The target is the chaperone NapD from Oryzomicrobium, or possibly one domain of it. The binding site lies mostly on its β-strands and mixes hydrophobic, polar and charged side chains.

Target sequence: MNLASLVVRAQPAKMAVLRDALLAIPGTEIHAETEDGRMIVTLEDTPEQPVSAALTRVQQLEPVICVTLAYEHTEIEAASADASPLSAAAPASGATPESARKIQEA

Starting minibinder, 82 residues: SKTLNLTFRFEFEVDDDGDEETIIEEISATFNLDEDSKEELEKQAEELMKQAKEIAKKGGKEGEKAVHEVKAFFKAILEFLN

Backbone model:
Amino acid sequence: MNLASLVVRAQPAKMAVLRDALLAIPGTEIHAETEDGRMIVTLEDTPEQPVSAALTRVQQLEPVICVTLAYEHTEIEAASADASPLSAAAPASGATPESARKIQEA
Amino acid sequence: SKTLNLTFRFEFEVDDDGDEETIIEEISATFNLDEDSKEELEKQAEELMKQAKEIAKKGGKEGEKAVHEVKAFFKAILEFLN
Repeated sequence: MNLASLVVRAQPAKMAVLRDALLAIPGTEIHAETEDGRMIVTLEDTPEQPVSAALTRVQQLEPVICVTLAYEHTEIEAASADASPLSAAAPASGATPESARKIQEA
Repeated sequence: SKTLNLTFRFEFEVDDDGDEETIIEEISATFNLDEDSKEELEKQAEELMKQAKEIAKKGGKEGEKAVHEVKAFFKAILEFLN
């Protein structure tokens, strides 16, 4: 079983939209929200979608400013290191400045 | 002062005696971000872990998942507090 926890940051005005979008992603749960636009979110594997795909979908959601990976439990069975790139994917969340630019348009 | 109020809900479906029953276990915590030190917040999180382990005894394999979820949440709180 793979599991990850995230701190998701969004503009406070878009929290309701973010919540609805997150709940549409299989294996995603919201555990806490703050008034300053942060959410604690967990992702787990489902038959429909692995955690890595769910993480990518979360990062691509329009209301999301950034995502910080706080915890990851990954069962690694092969030398393919897709889970390792996810742990190092923090640069990828910043490697696409245009996704971060969406917050500037608001 | 700022407080963070958190609720974990664990739902276990129990099929004893042919009746489907949902057992809901709930853990609530309040973190006082302005008043409590990080060490006190860590102690509160450790008590949550103990409560999660008690719930795990009720849920068997679902309980093991609950422990991982509480740990994931605890790590997220620590990241959030940084």

Initially, the binder's second helix lies across these strands, touching target residues that include L3, V7, H31, I40 and Y71. All structures and binding outcomes here come from computation, not experiment. Mutated positions always belong to the binder.

## Variant 1

With L to F at position 4, A to S at 72 and F to Y at 73, the modelled interface deteriorates. Binder A72 had contacted target L3 and Y71, and binder F73 target H31 and I40. New hydroxyls may suit these contacts poorly, but the variant cannot be placed reliably.

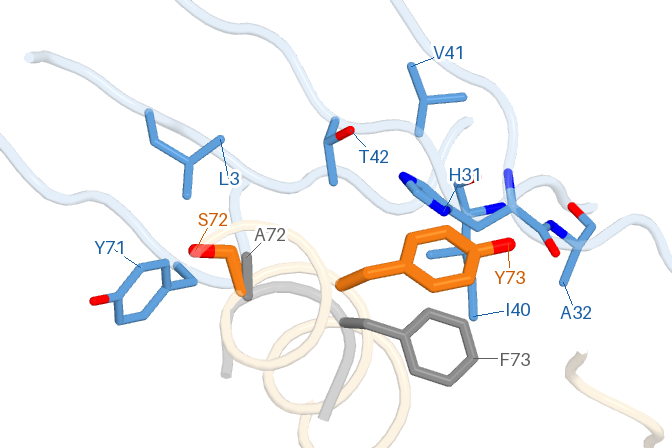
Positions 72 (A to S) and 73 (F to Y) overlaid on the earlier pose, old side chains gray, new orange, and target residues including L3, H31, I40 and Y71 blue. The close-ups each come from a single predicted structure, whose polar contacts are dashed; the text goes by what most predictions agree on, which may be fewer bonds.

## Variant 2

F to Y at position 73 and E to R at 79 make the modelled interface deteriorate. Binder E79 had rested against target V7 and T68. The binding mode becomes uncertain, and neither mutation can be blamed individually.

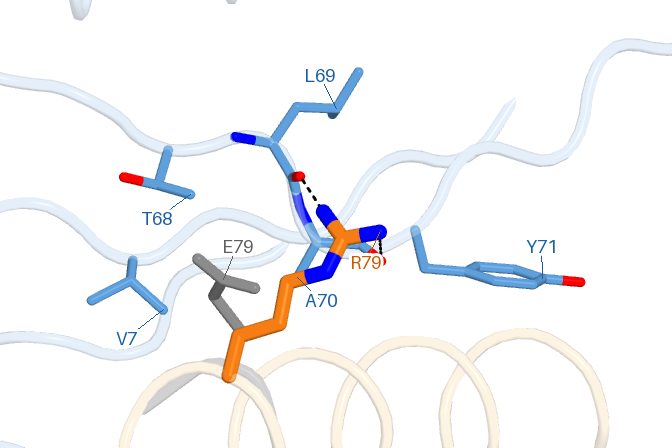
E to R at position 79, near target V7 and T68.

## Variant 3

On changing A to W at position 76, the modelled interface deteriorates. The alanine sat against target I40, where tryptophan probably lacks room; no dependable pose emerges.

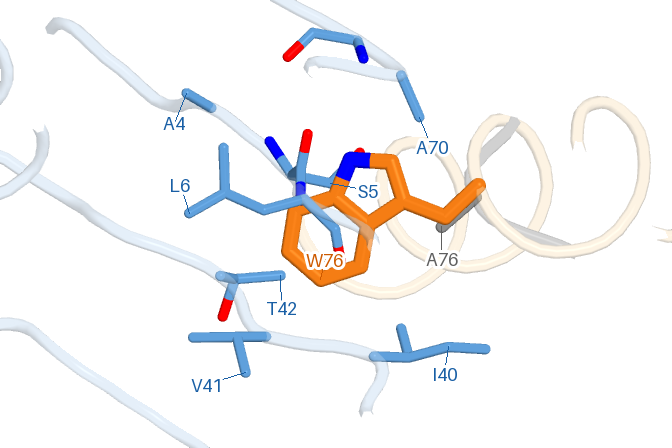
A to W at position 76 on the earlier pose, near target S5 and I40.

## Variant 4

Combining F to L at position 8 with E to K at 69 improves the modelled interface. The binder repositions, and K69 forms a salt bridge with target E44, replacing a like-charge pairing. Position 8 only grazes target H31 before and after, so the charge reversal is the likelier cause. Both mutations are carried forward.

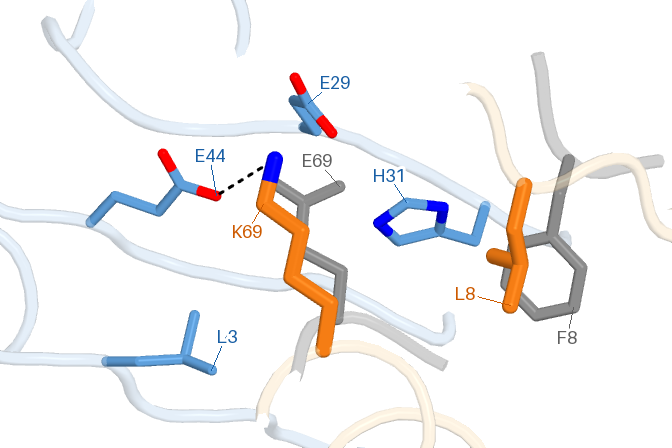
F to L at position 8 and E to K at 69, near target E29, H31 and E44.

## Variant 5

L to F at position 6, A to F at 76 and E to D at 79 cause the modelled interface to deteriorate sharply. Crowding between position 76 and target I40 is plausible, though unproven without a reliable pose.

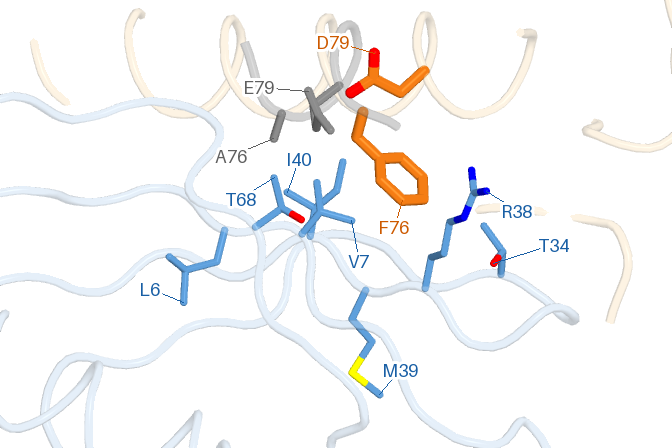
A to F at position 76 and E to D at 79, near target V7, I40 and T68.

## Variant 6

After L to F at position 4, K to R at 71 and E to Y at 79, the modelled interface deteriorates. Each keeps its target partners: A32, Y71, and V7 with T68, respectively. The contacts do not explain the decline.

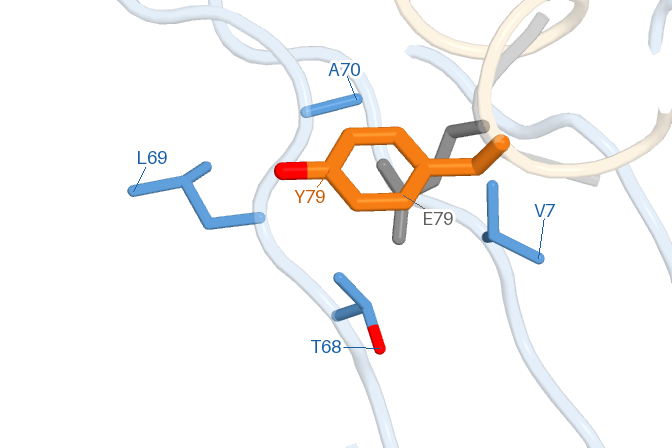
E to Y at position 79, beside target V7 and T68.

## Variant 7

L to H at position 6 leaves the modelled interface essentially unchanged. This first-strand residue still lies against target H31 and adds a hydrogen bond to it, perhaps offset by the cost of desolvating histidine. Leucine stays.

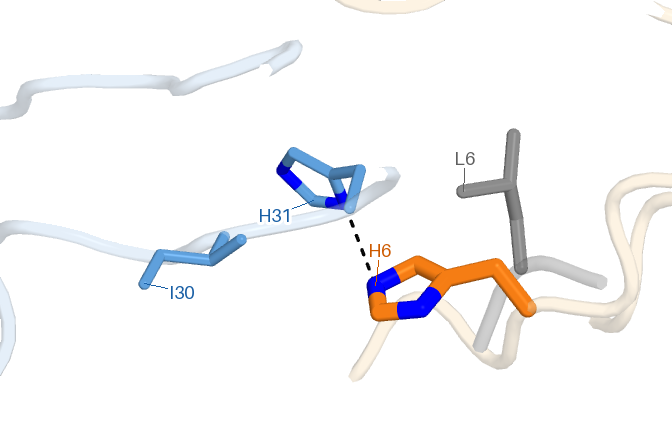
L to H at position 6, old binder overlaid on the new pose, beside target H31.

## Variant 8

With K to W at position 71, A to N at 72 and K to L at 75, the modelled interface deteriorates markedly. All three original residues touched target Y71. Remodelling them together leaves the placement uncertain and the culprit unidentified.

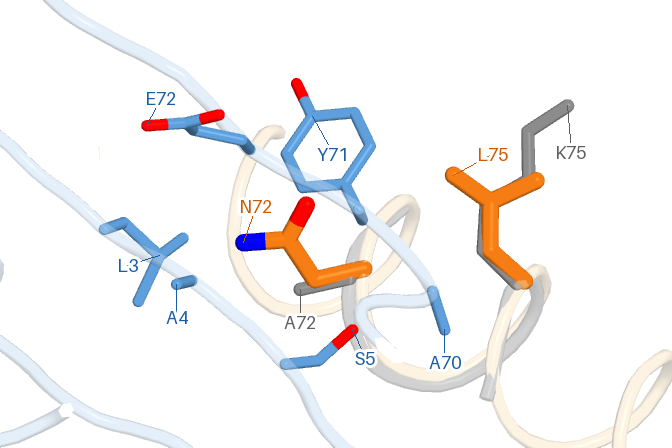
A to N at position 72 and K to L at 75 on the earlier pose, near target L3, A70 and Y71.

## Variant 9

For K to Y at position 75, the modelled interface holds steady. The ring meets target A70 and Y71 as the lysine did, suggesting that either supplies adequate nonpolar surface. Lysine stays.

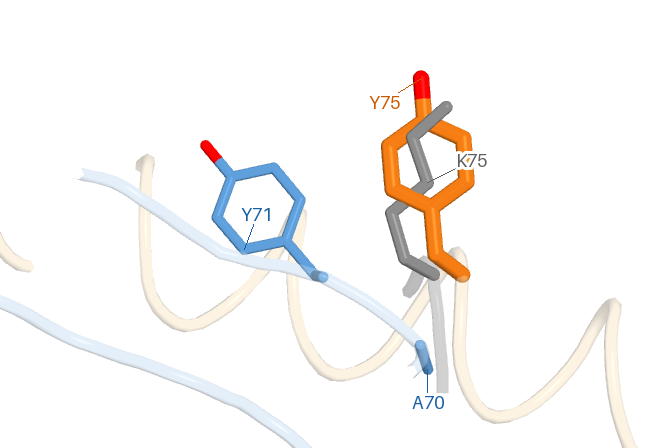
K to Y at position 75, beside target A70 and Y71.

## Variant 10

L to Q at position 6 makes the modelled interface deteriorate severely, leaving no trustworthy pose. A flexible amide may cover target H31 less well than leucine or a histidine ring.

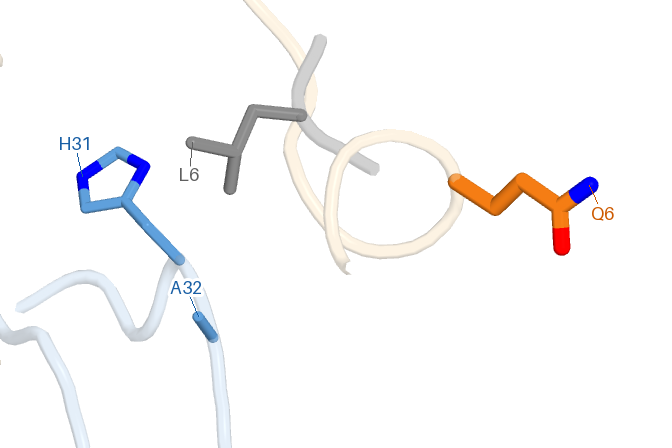
L to Q at position 6 on the earlier pose, near target H31 and A32.

## Variant 11

Under A to Y at position 72, the modelled interface deteriorates steeply and the placement becomes doubtful. Binder A72 sits close enough for its backbone to hydrogen-bond with target S5, so a large ring probably forces the helix away.

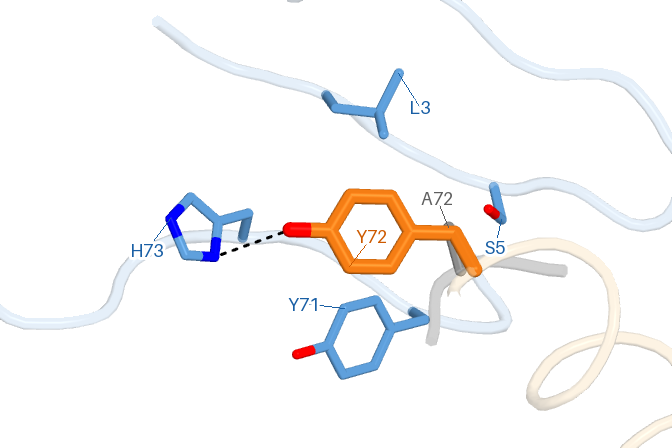
A to Y at position 72, near target L3, S5 and Y71.

## Variant 12

With F to I at position 73, the modelled interface improves greatly. The isoleucine keeps target H31 but releases I40, which binder I77 now meets. In the adjusted pose, binder L4 and L6 reach target T34 and A32, while binder H68 loses a hydrogen bond to target Y71 and binder K75 leaves target A70. The smaller side chain seemingly lets the first strand settle closer. This becomes the best design so far.

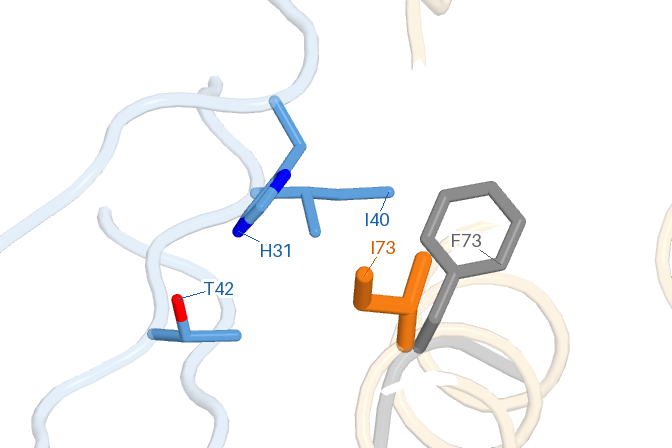
F to I at position 73, near target H31, I40 and T42.

## Variant 13

Pairing L to Q at position 6 with H to S at 68, the modelled interface deteriorates substantially. Binder Q6 hydrogen-bonds to target H31 but loses A32, and binder S68 only brushes target H73, which the histidine lay against. The binder moves, and its L4 leaves target T34.

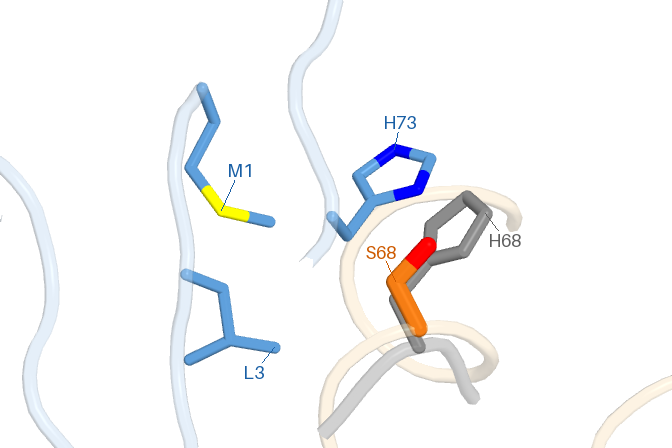
H to S at position 68, near target L3 and H73.

## Variant 14

L to I at position 4, N to L at 5 and A to G at 76 make the modelled interface deteriorate heavily. In an altered pose, binder I4 retains target A32 but not E33 or T34, and binder L5 makes no lasting contact. Glycine removes the methyl that met target I40 and may also loosen the helix.

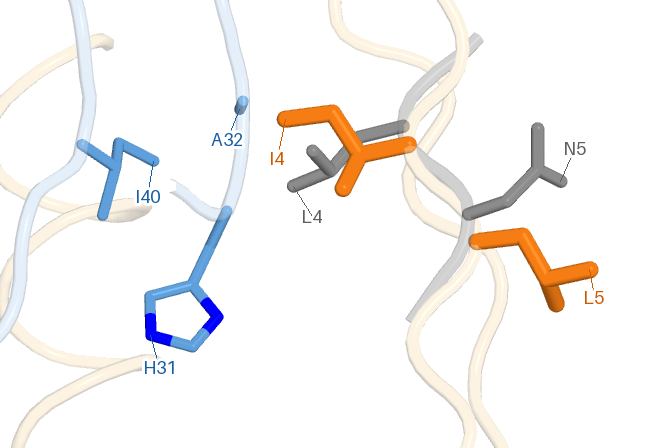
L to I at position 4 and N to L at 5, old binder overlaid on the new pose, near target H31 and A32.

## Variant 15

With E to R at position 64, E to V at 79 and F to L at 80, the modelled interface improves. Position 64 has no persistent target partner before or after, and the other two keep theirs. Valine may suit target V7, T68 and A70 better than a carboxylate, but no mutation is isolated. All three are retained.

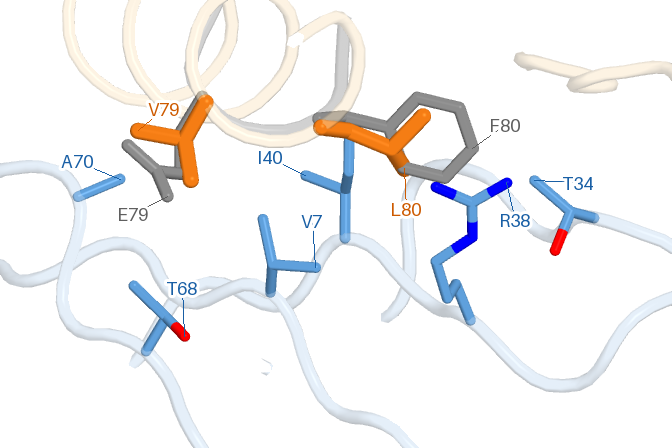
E to V at position 79 and F to L at 80, near target V7, R38, I40 and T68.

## Variant 16

Following F to I at position 10 and D to K at 36, the modelled interface deteriorates strongly. Neither position holds a stable target contact, yet binder L4 loses target E33 and T34, and binder N5 loses its backbone hydrogen bond to target E33. An indirect effect on the first strand is possible.

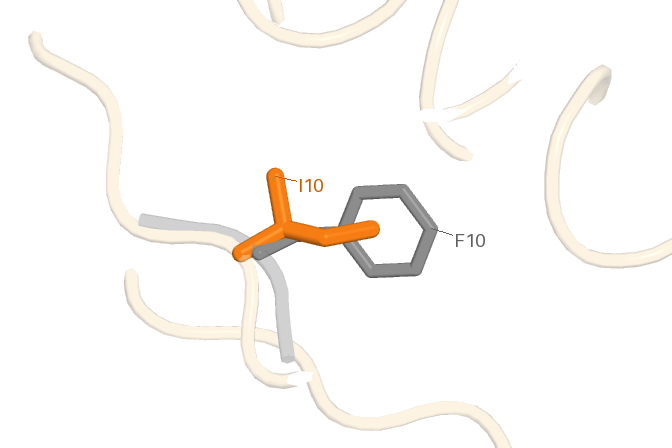
F to I at position 10, old binder overlaid on the new pose, with no target residue nearby.

## Variant 17

Given I to F at position 73, K to Y at 75 and A to G at 76, the modelled interface deteriorates sharply. Binder F73 regains target I40 and binder Y75 adds target A70, but binder G76 hardly reaches the surface. The same first-strand contacts vanish as in variant 16. Restoring phenylalanine plausibly undoes the gain of variant 12, although glycine may contribute.

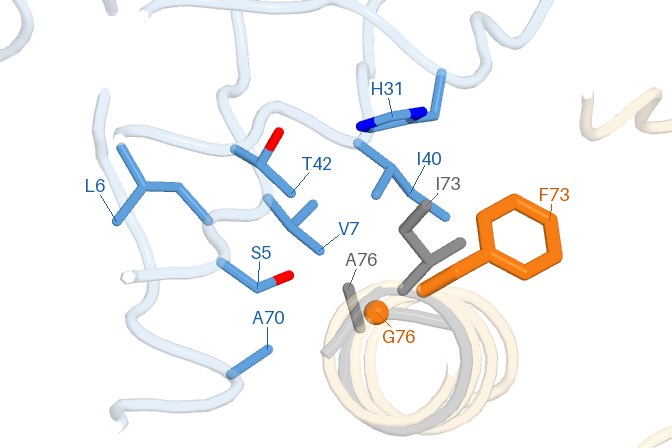
I to F at position 73 and A to G at 76, near target V7, H31 and I40.

## Final design

Variant 15 is the best overall, with a confidently modelled interface much improved from the start. It carries L8, R64, K69, I73, V79 and L80.

Final sequence: SKTLNLTLRFEFEVDDDGDEETIIEEISATFNLDEDSKEELEKQAEELMKQAKEIAKKGGKEGRKAVHKVKAIFKAILVLLN

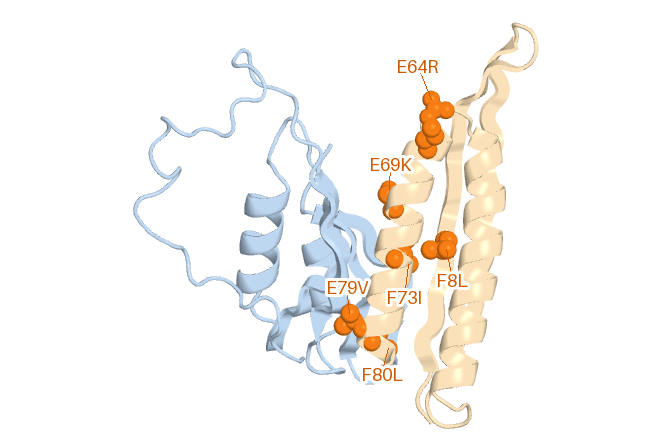
The final complex, target pale blue and binder pale orange, with mutated side chains as orange spheres.

The predictions favor a helix lying close against the target's sheet, with alanine at binder positions 72 and 76. Large rings at either fare poorly, as do the combinations containing glycine at 76. Aliphatic residues complete this face: binder I73, the clearest single gain, meets target H31; binder I77 meets target I40; and binder V79 and L80 share target V7. Binder K71 and K75 lie against target Y71, with tyrosine tolerated at 75.

Positive charge appears to suit target E29 and E44, which pair with binder K69; binder K65 also bridges to target E44, and binder K2 to target D36.

Finally, the predictions favor a first strand paired to the target's, through backbone hydrogen bonds from binder N5 and T7 to target E33 and H31, with leucines at binder positions 4, 6 and 8. Glutamine at 6 is best avoided, and even mutations away from the interface can cost this strand its contacts.